The starting design is a 71-residue helical minibinder, modelled against an F5/8 type C domain-containing protein from a Paenibacillus species.

Target sequence: MNQYRTLKYKTSTNPGSNETVNMPSIETAAWNNMRGKVVSNQTGTLNLQQSDDGTTWDTLTTVSISASTPVKFNEPCCAAYFRVQYVNGAIAATVFRLSIYADPYS

Starting binder: LHLADRASLKRVQKGFSERQKKRFIELVREMIENPHFSERAILRYIREQGREYGYNPSERDVRNVLEALKQ

Structure prediction before any mutation:
């Protein structure tokens, strides 16, 4: 195995008031798990979703986001696709950082 | 051509709010710039977003949207 942990998506674009953002999906076939972090200066909900067909999405983990408190995640790949869905609270964020890495097998 | 690309973009975004339209364009353009997203992955995202908001785009629609957003 000569794969390494790989950055798959990174964004700092701020979510708006009550906005739901579906981040780009990532194919999981070559990867063991998806690891990353989220920081927002406003409250929100982090939905870690997987799908077998890219159309029906199952939220396997939900994390509440407190203002300015970093949250990490590490999700085993259980389906063909992974995505983050971020649901921002009532107040638009002015600081937002999200990164998603894929870890290789072994 | 250029007009067909814009028509496909309007169709895919038919169910989007104005904020969702802006976000969609931003994200697709981010994917175009990201070396870890293949053309196939970008086309999949366009299809997924259309479907999530009530429109199942044709393969031609999805490709036309990608071409429109590369410009």
């Amino acid at each position: 195995m000569n794969q390494y942990r790989t950055l798959k998506y990174k964004t700092s674009t701020n979510p708006g008031s009550n906005e739901t953002v579906n981040m780009p999906s990532i194919e999981t076939a070559a990867w063991n798990n998806m690891r990353g972090k989220v920081v927002s200066n406003q409250t929100g909900t982090l939905n870690l979703q997987q799908s077998d067909d890219g159309t029906t999405w199952d939220t396997l983990t939900t994390v509440s986001i407190s203002a300015s408190t970093p949250v990490k995640f590490n999700e085993p790949c259980c389906a063909a696709y992974f995505r983050v869905q971020y649901v921002n609270g009532a107040i638009a964020a002015t600081v937002f950082r999200l990164s998603i890495y894929a870890d290789p097998y072994s | 051509l250029h007009l067909a690309d814009r028509a496909s973009l309007k169709r895919v975004q038919k169910g989007f709010s104005e904020r969702q339209k802006k976000r969609f364009i931003e994200l697709v353009r981010e994917m175009i710039e990201n070396p870890h997203f293949s053309e196939r992955a970008i086309l999949r995202y366009i299809r997924e977003q259309g479907r999530e908001y009530g429109y199942n785009p044709s393969e031609r629609d999805v490709r036309n949207v990608l071409e429109a957003l590369k410009q």

The binder sits on the target's strands and loops using its second and third helices and the loop between them. Its Met31, Phe37 and Tyr45 gather around target Pro24, while Arg23, Arg40, Arg44 and Glu52 form salt bridges. Every structure and binding outcome here is computed, not measured. Each step mutates the reference, the best design so far.

## Step 1: N34Q/E48Q/Q49N

Binder Glu48 hydrogen-bonds to target Ser25, Gln49 grazes target Asn22 and Arg83, and Asn34 has no steady partner. With these mutations, the design is likely a far poorer binder than the reference. It has no reliable modelled position, so the contacts cannot explain why such mild changes cost so much.

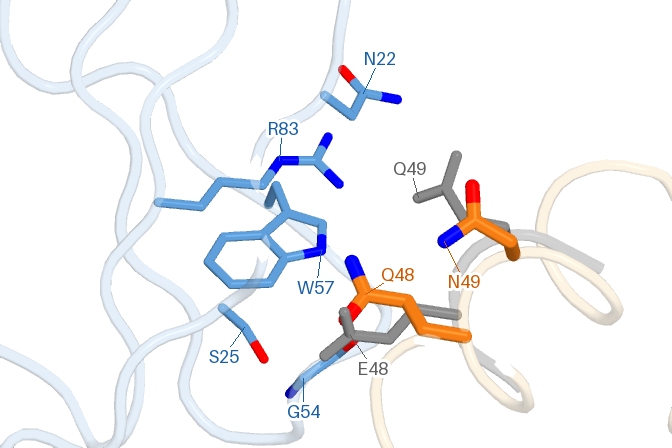
E48Q/Q49N near target Asn22, Ser25 and Arg83, with old side chains gray, new ones orange and target residues blue. Throughout, dashed lines are the polar contacts of just the one model drawn; the text follows the consensus of the predictions, so the two can differ.

## Step 2: R23Y/L27S/N34Q

Binder Arg23 pairs with target Glu19, hydrogen-bonds to the target's Asn14 backbone and leans on its Val21. Binder Leu27 brushes target Tyr9, Val21 and Asn22. The prediction is poorer binding, with no clear placement. Tyrosine cannot replace arginine's charge, which may contribute.

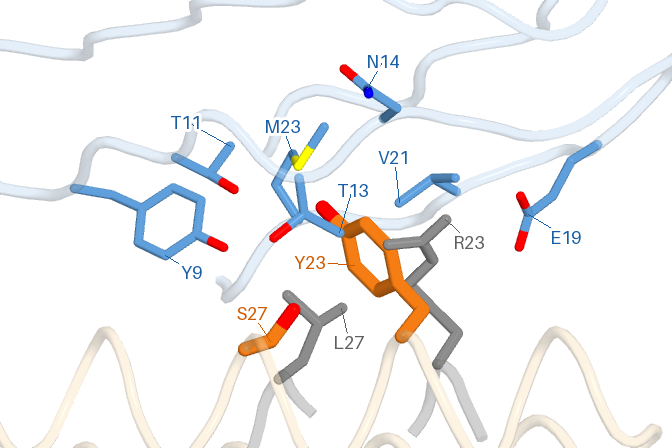
R23Y/L27S beside target Asn14, Glu19 and Val21.

## Step 3: R23Y/L27N/F37N/E52A

Alongside binder Arg23 and Leu27, this step changes Phe37, which rests on target Tyr9 and Pro24, and Glu52, which engages target Asn22 and Arg83. Predicted binding deteriorates sharply, and docking is uncertain. Losing both salt bridges and nonpolar surface plausibly adds up.

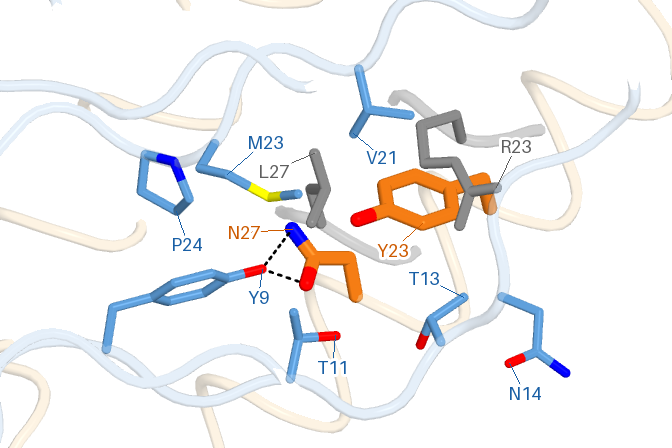
R23Y/L27N near target Tyr9, Val21 and Pro24.

## Step 4: L3P/A7K/L27V/Y45F

Binder Tyr45 lies against target Pro24 and hydrogen-bonds to the target's Asn22 backbone. Leu27 makes only light contact, and Leu3 and Ala7 make no steady one. This variant is likely a better binder and becomes the reference.

Binder Phe45 and Val27 both meet target Pro24, and binder Tyr53 gains a hydrogen bond to target Asn22. A greasier pocket may suit the proline ring, though no mutation can be credited alone.

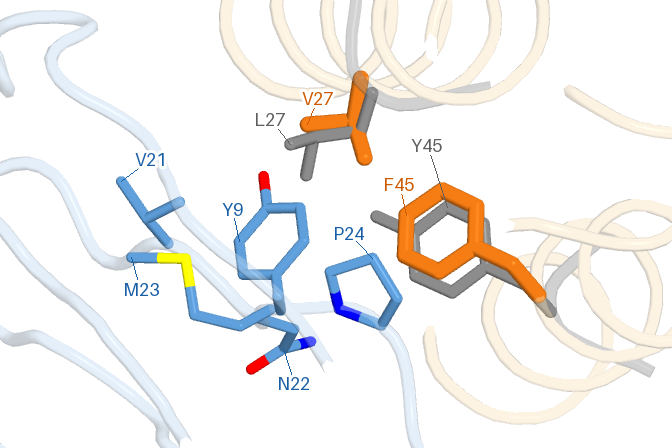
Y45F/L27V around target Asn22, Met23 and Pro24.

## Step 5: R23Y/H36F/R44K/E48H

Binder His36 touches target Leu7, Arg44 and Glu48 hydrogen-bond to target Ser25, and Arg44 also reaches target Glu27 and Tyr81. Arg23 still pairs with target Glu19. The computed verdict is much poorer binding, without a dependable pose. Disrupting polar contacts at both ends of the site may be responsible.

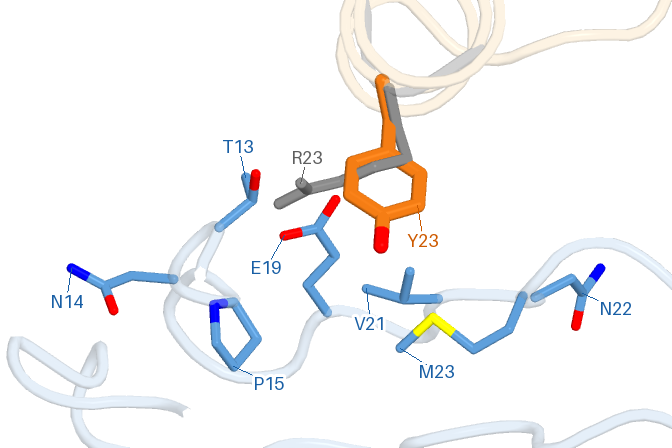
R23Y overlaid on the reference pose, near target Asn14, Glu19 and Val21.

## Step 6: R23L/F37V/R40Q

Binder Arg23 and Arg40 form salt bridges to target Glu19 and Glu27, respectively, while Phe37 covers target Tyr9 and Pro24. Binding probably deteriorates badly, and no convincing complex emerges. Neither new residue facing the glutamates is charged, and valine offers less surface than phenylalanine.

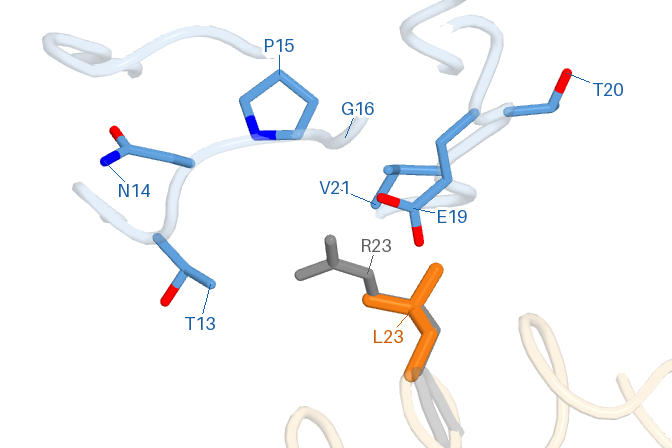
R23L overlaid on the reference pose, near target Asn14, Glu19 and Val21.

## Step 7: R19K/E30F/F45Y

Binder Arg19 contacts the target's Ser17 backbone and Glu19, Glu30 hydrogen-bonds to target Tyr9 and Thr11, and Phe45 sits on target Pro24. The result is likely a far poorer binder, and its position is unresolved. Tyr45 was tolerated at the start, so suspicion leans toward the other mutations, especially a phenylalanine that cannot keep Glu30's side-chain bonds.

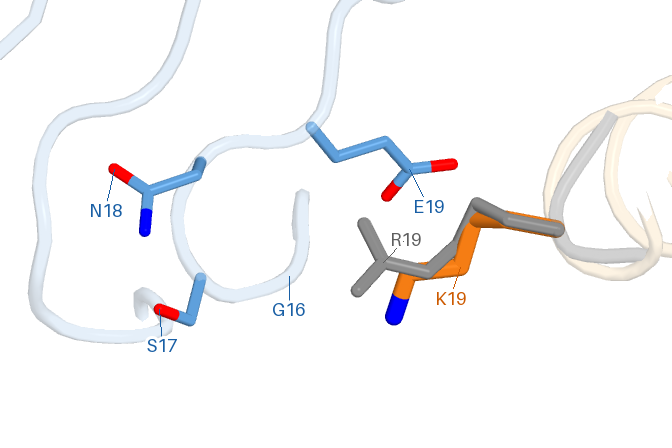
R19K overlaid on the reference pose, beside target Ser17 and Glu19.

## Step 8: H36E/R40I/F45A

Binder His36 rests on target Leu7, Arg40 pairs with target Glu27, and Phe45 covers target Pro24. The prediction is much weaker binding, with no settled pose. Alanine would leave a gap over the proline, and the other mutations make the binder more negative near an acidic partner.

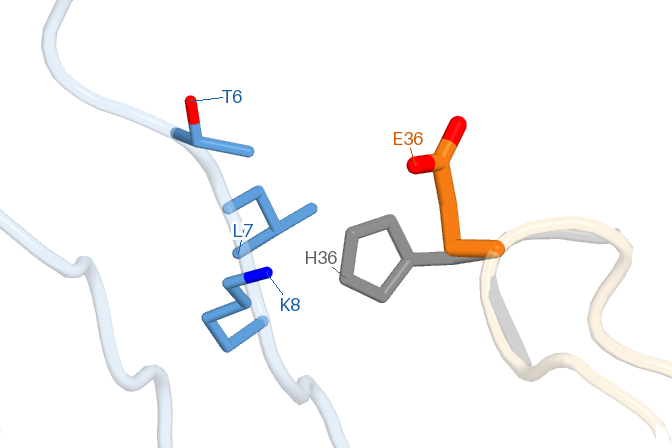
H36E overlaid on the reference pose, beside target Thr6, Leu7 and Lys8.

## Step 9: E26K/F37H/R40L/Q49M

Binder Glu26 skims target Thr13, and Gln49 hydrogen-bonds to target Asn22. Phe37 and Arg40 keep their contacts with target Tyr9, Pro24 and Glu27. Modelled binding drops steeply, leaving the placement unclear. The set may mismatch the surface, making a nonpolar contact more polar and polar contacts greasy.

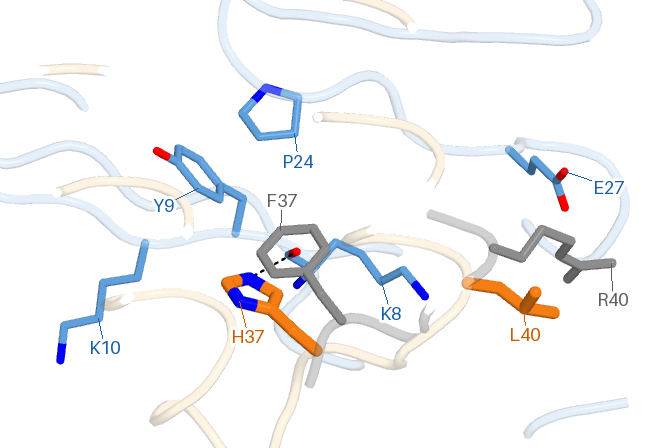
F37H/R40L near target Tyr9, Pro24 and Glu27.

## Step 10: Q13L/V27L/R44Q

Binder Arg44 hydrogen-bonds to target Ser25, pairs with target Glu27 and lies against target Tyr81. Val27 touches target Pro24, while Gln13 has no steady partner. This is likely a far better binder, and it becomes the reference.

The pose shifts. Binder Leu27 now reaches both target Met23 and Pro24, while Gln44 and Leu13 make no lasting contact. Binder Arg19 moves from target Ser17 and Glu19 to target Asn14, Pro15 and Gly16, and binder Glu30 loses its hydrogen bond to target Tyr9. Releasing Arg44 may let the nonpolar core seat better, but the mutations were not tested separately.

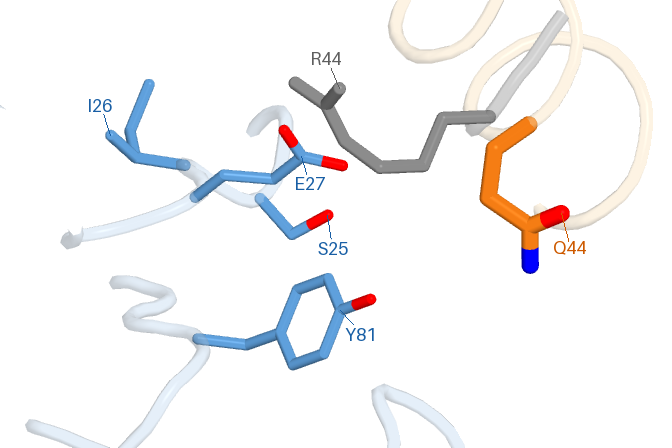
R44Q beside target Ser25, Glu27 and Tyr81.

## Step 11: H36K/F45M/Q49R/E52Q

Binder His36 now nestles against target Leu7 and Trp31, and Phe45 against target Met23 and Pro24. Gln49 bonds to the target's Asn22 backbone, and Glu52 grazes its Thr20 and Asn22. The computed outcome is far poorer binding, with no trustworthy complex. Flexible chains may fit these surfaces less well than the rings they replace.

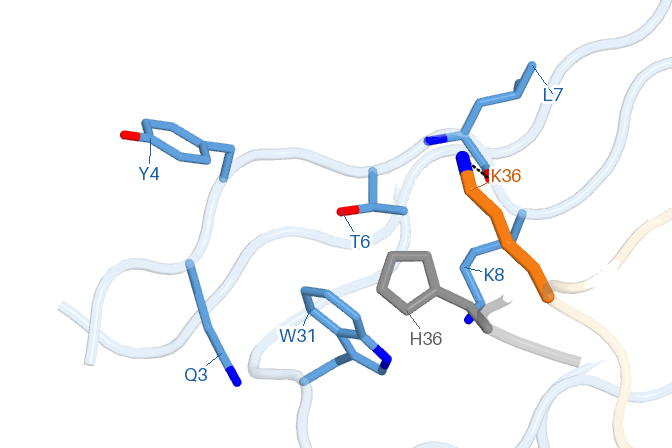
H36K near target Leu7 and Trp31.

## Step 12: R23L/M31R/H36D

Binder Arg23 contacts target Thr13, Asn14, Glu19 and Val21, Met31 touches target Pro24, and His36 meets target Leu7 and Trp31. Binding probably deteriorates greatly, and the variant finds no clear seat. It removes a salt bridge while putting charges against nonpolar groups, and either could hurt.

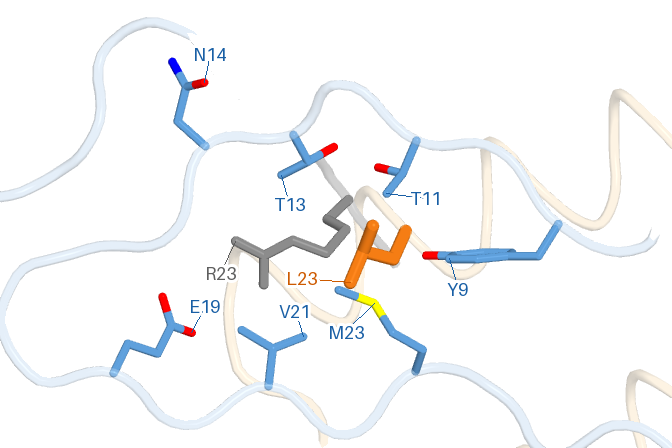
R23L near target Thr13, Asn14, Glu19 and Val21.

## Step 13: Q20E/L27F/E30G

Binder Gln20 hydrogen-bonds to target Glu19, and Leu27 covers target Met23 and Pro24. Glu30 lies along target Tyr9 and bonds to the target's Lys10 backbone. The variant is likely a far poorer binder.

Binder Glu20 and Gly30 hold no steady contacts, and Phe27 meets target Tyr9 instead. Binder His36 lets go of target Leu7 and Trp31, and binder Phe37 of target Ile26. Repulsion from target Glu19, a bulkier core residue and a helix-loosening glycine could all contribute.

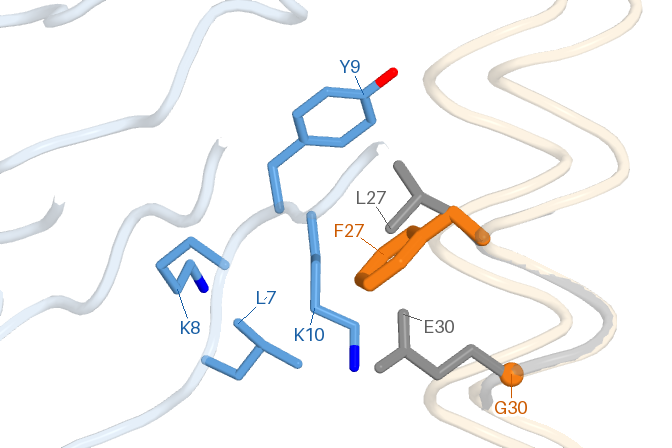
L27F/E30G with the old binder overlaid on the new pose, near target Leu7, Tyr9 and Lys10.

## Step 14: F37M/F45M/Q49Y/Y53W

Binder Phe37 fits among target Leu7, Tyr9, Pro24 and Ile26, and Phe45 covers target Met23 and Pro24. Gln49 and Tyr53 bond to the target backbone at Asn22 and Thr20, respectively. The prediction is much poorer binding, with an ill-defined pose. Being greasy may not suffice in the core, and the larger rings may disturb the backbone bonds.

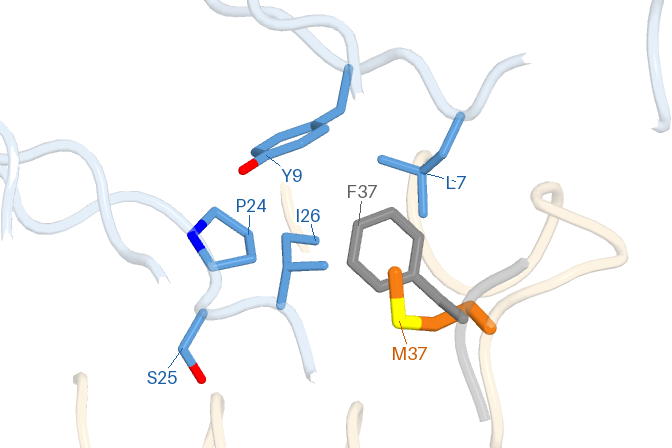
F37M overlaid on the reference pose, among target Leu7, Tyr9, Pro24 and Ile26.

## Step 15: M31D/F45R/E48D/E52N

Binder Met31 and Phe45 flank target Pro24. Glu48 only brushes target Gly54, as Glu52 does target Thr20 and Asn22. Predicted binding falls heavily, and no reliable arrangement appears. Burying charges against the proline seems the likeliest cost.

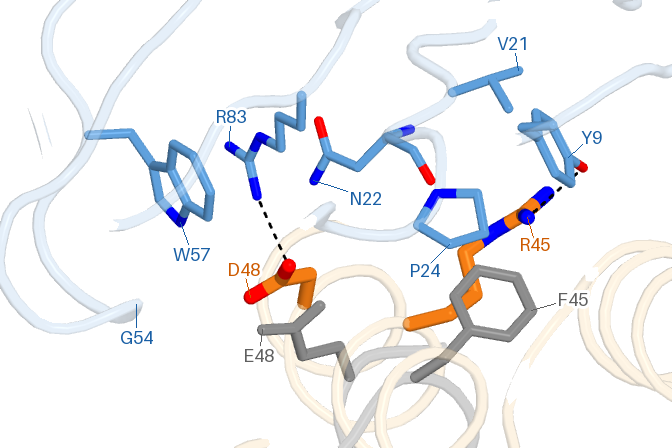
F45R/E48D near target Asn22, Pro24 and Gly54.

## Step 16: R23Y/E30D/F45Y

Binder Arg23 pairs with target Glu19, Glu30 reaches target Tyr9 and Lys10, and Phe45 lies on target Met23 and Pro24. This too is likely a far poorer binder, with uncertain docking. The salt bridge is forfeited, and aspartate may be too short to reach the target backbone.

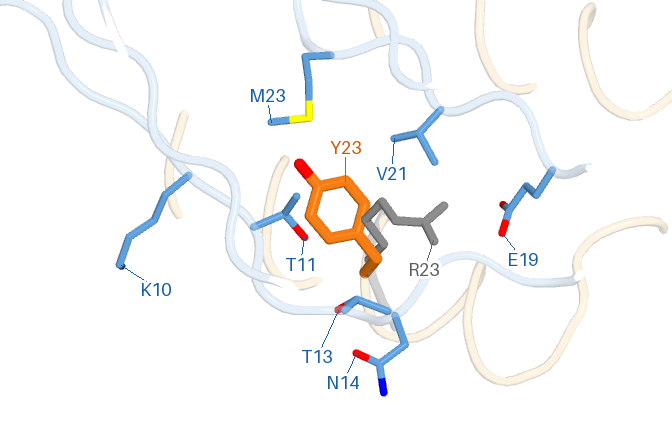
R23Y overlaid on the reference pose, near target Thr13, Glu19 and Val21.

## Step 17: K22Y/L27A/E30L

Binder Lys22 skims target Thr13, Leu27 sits against target Met23 and Pro24, and Glu30 bonds to the target's Lys10 backbone. The modelled result is far weaker binding, without a credible pose. Alanine probably underfills the core, and leucine's side chain cannot hydrogen-bond.

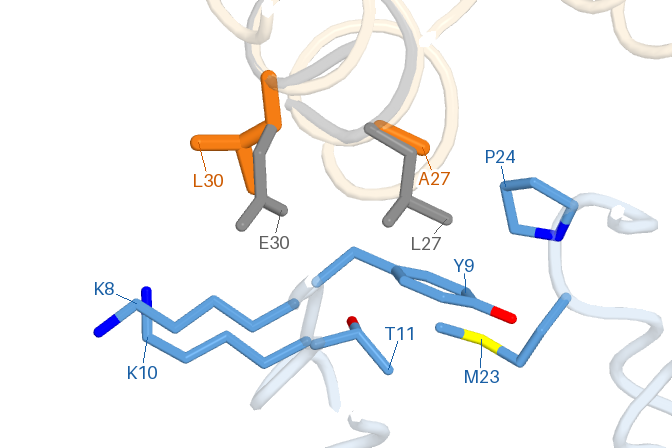
L27A/E30L overlaid on the reference pose, near target Tyr9, Lys10, Met23 and Pro24.

## Step 18: K22R/R23N/R40M/E52Q

Binder Arg23 and Arg40 pair with target Glu19 and Glu27, while Lys22 and Glu52 touch the target only lightly. Binding probably deteriorates markedly.

Binder Asn23 hydrogen-bonds to target Thr11 and touches target Thr13, Met40 has no steady partner, and Arg22 and Gln52 remain peripheral. The loss of both salt bridges is the most plausible cause.

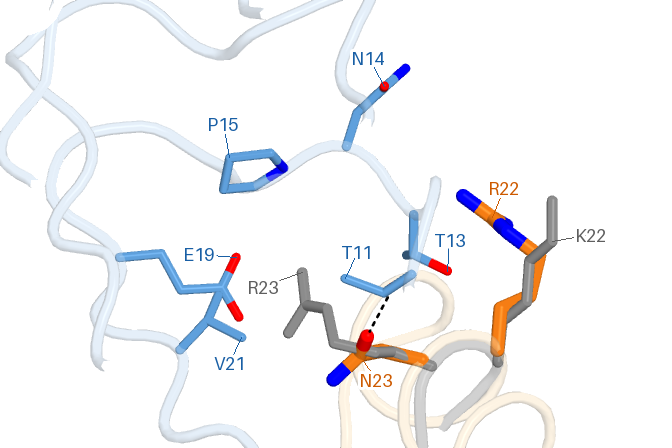
R23N/K22R near target Thr11, Thr13 and Glu19.

## What this target wants

The best design comes from step 10. It carries L3P/A7K/Q13L/R44Q/Y45F, with Leu27 restored. It is predicted to bind far better than the start, through a confidently modelled interface.

Final binder: LHPADRKSLKRVLKGFSERQKKRFIELVREMIENPHFSERAILQFIREQGREYGYNPSERDVRNVLEALKQ

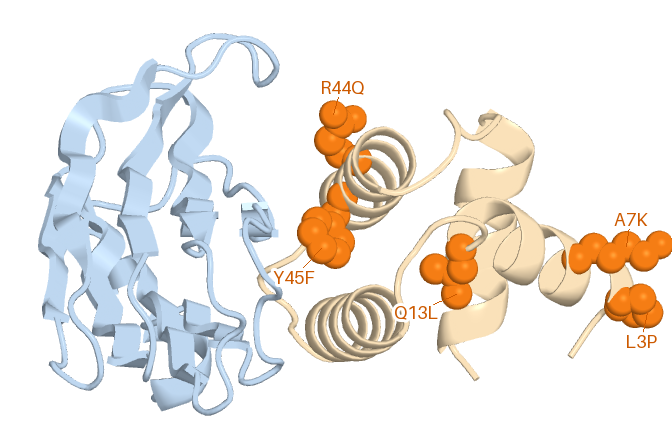
The final complex, with the target pale blue, the binder pale orange and side chains that differ from the start as orange spheres.

The predictions favor a nonpolar core around target Pro24 and its neighbours: binder Leu27, Met31, and aromatic rings at 37 and 45, with His36 against target Leu7 and Trp31. They also favor arginines at binder positions 23 and 40, facing target Glu19 and Glu27. Around the edges, binder Arg19, Glu30, Asn34, Gln49 and Tyr53 hydrogen-bond to the target backbone, while Gln20 and Glu26 bond to target Glu19 and Thr13. Binder position 44 needs no steady contact.

The same predictions argue against charged or tiny residues in the core, replacing Arg23, Arg40 or Glu30, and placing an acid opposite target Glu19. Because mutations always came in groups, each preference for an individual position remains an inference.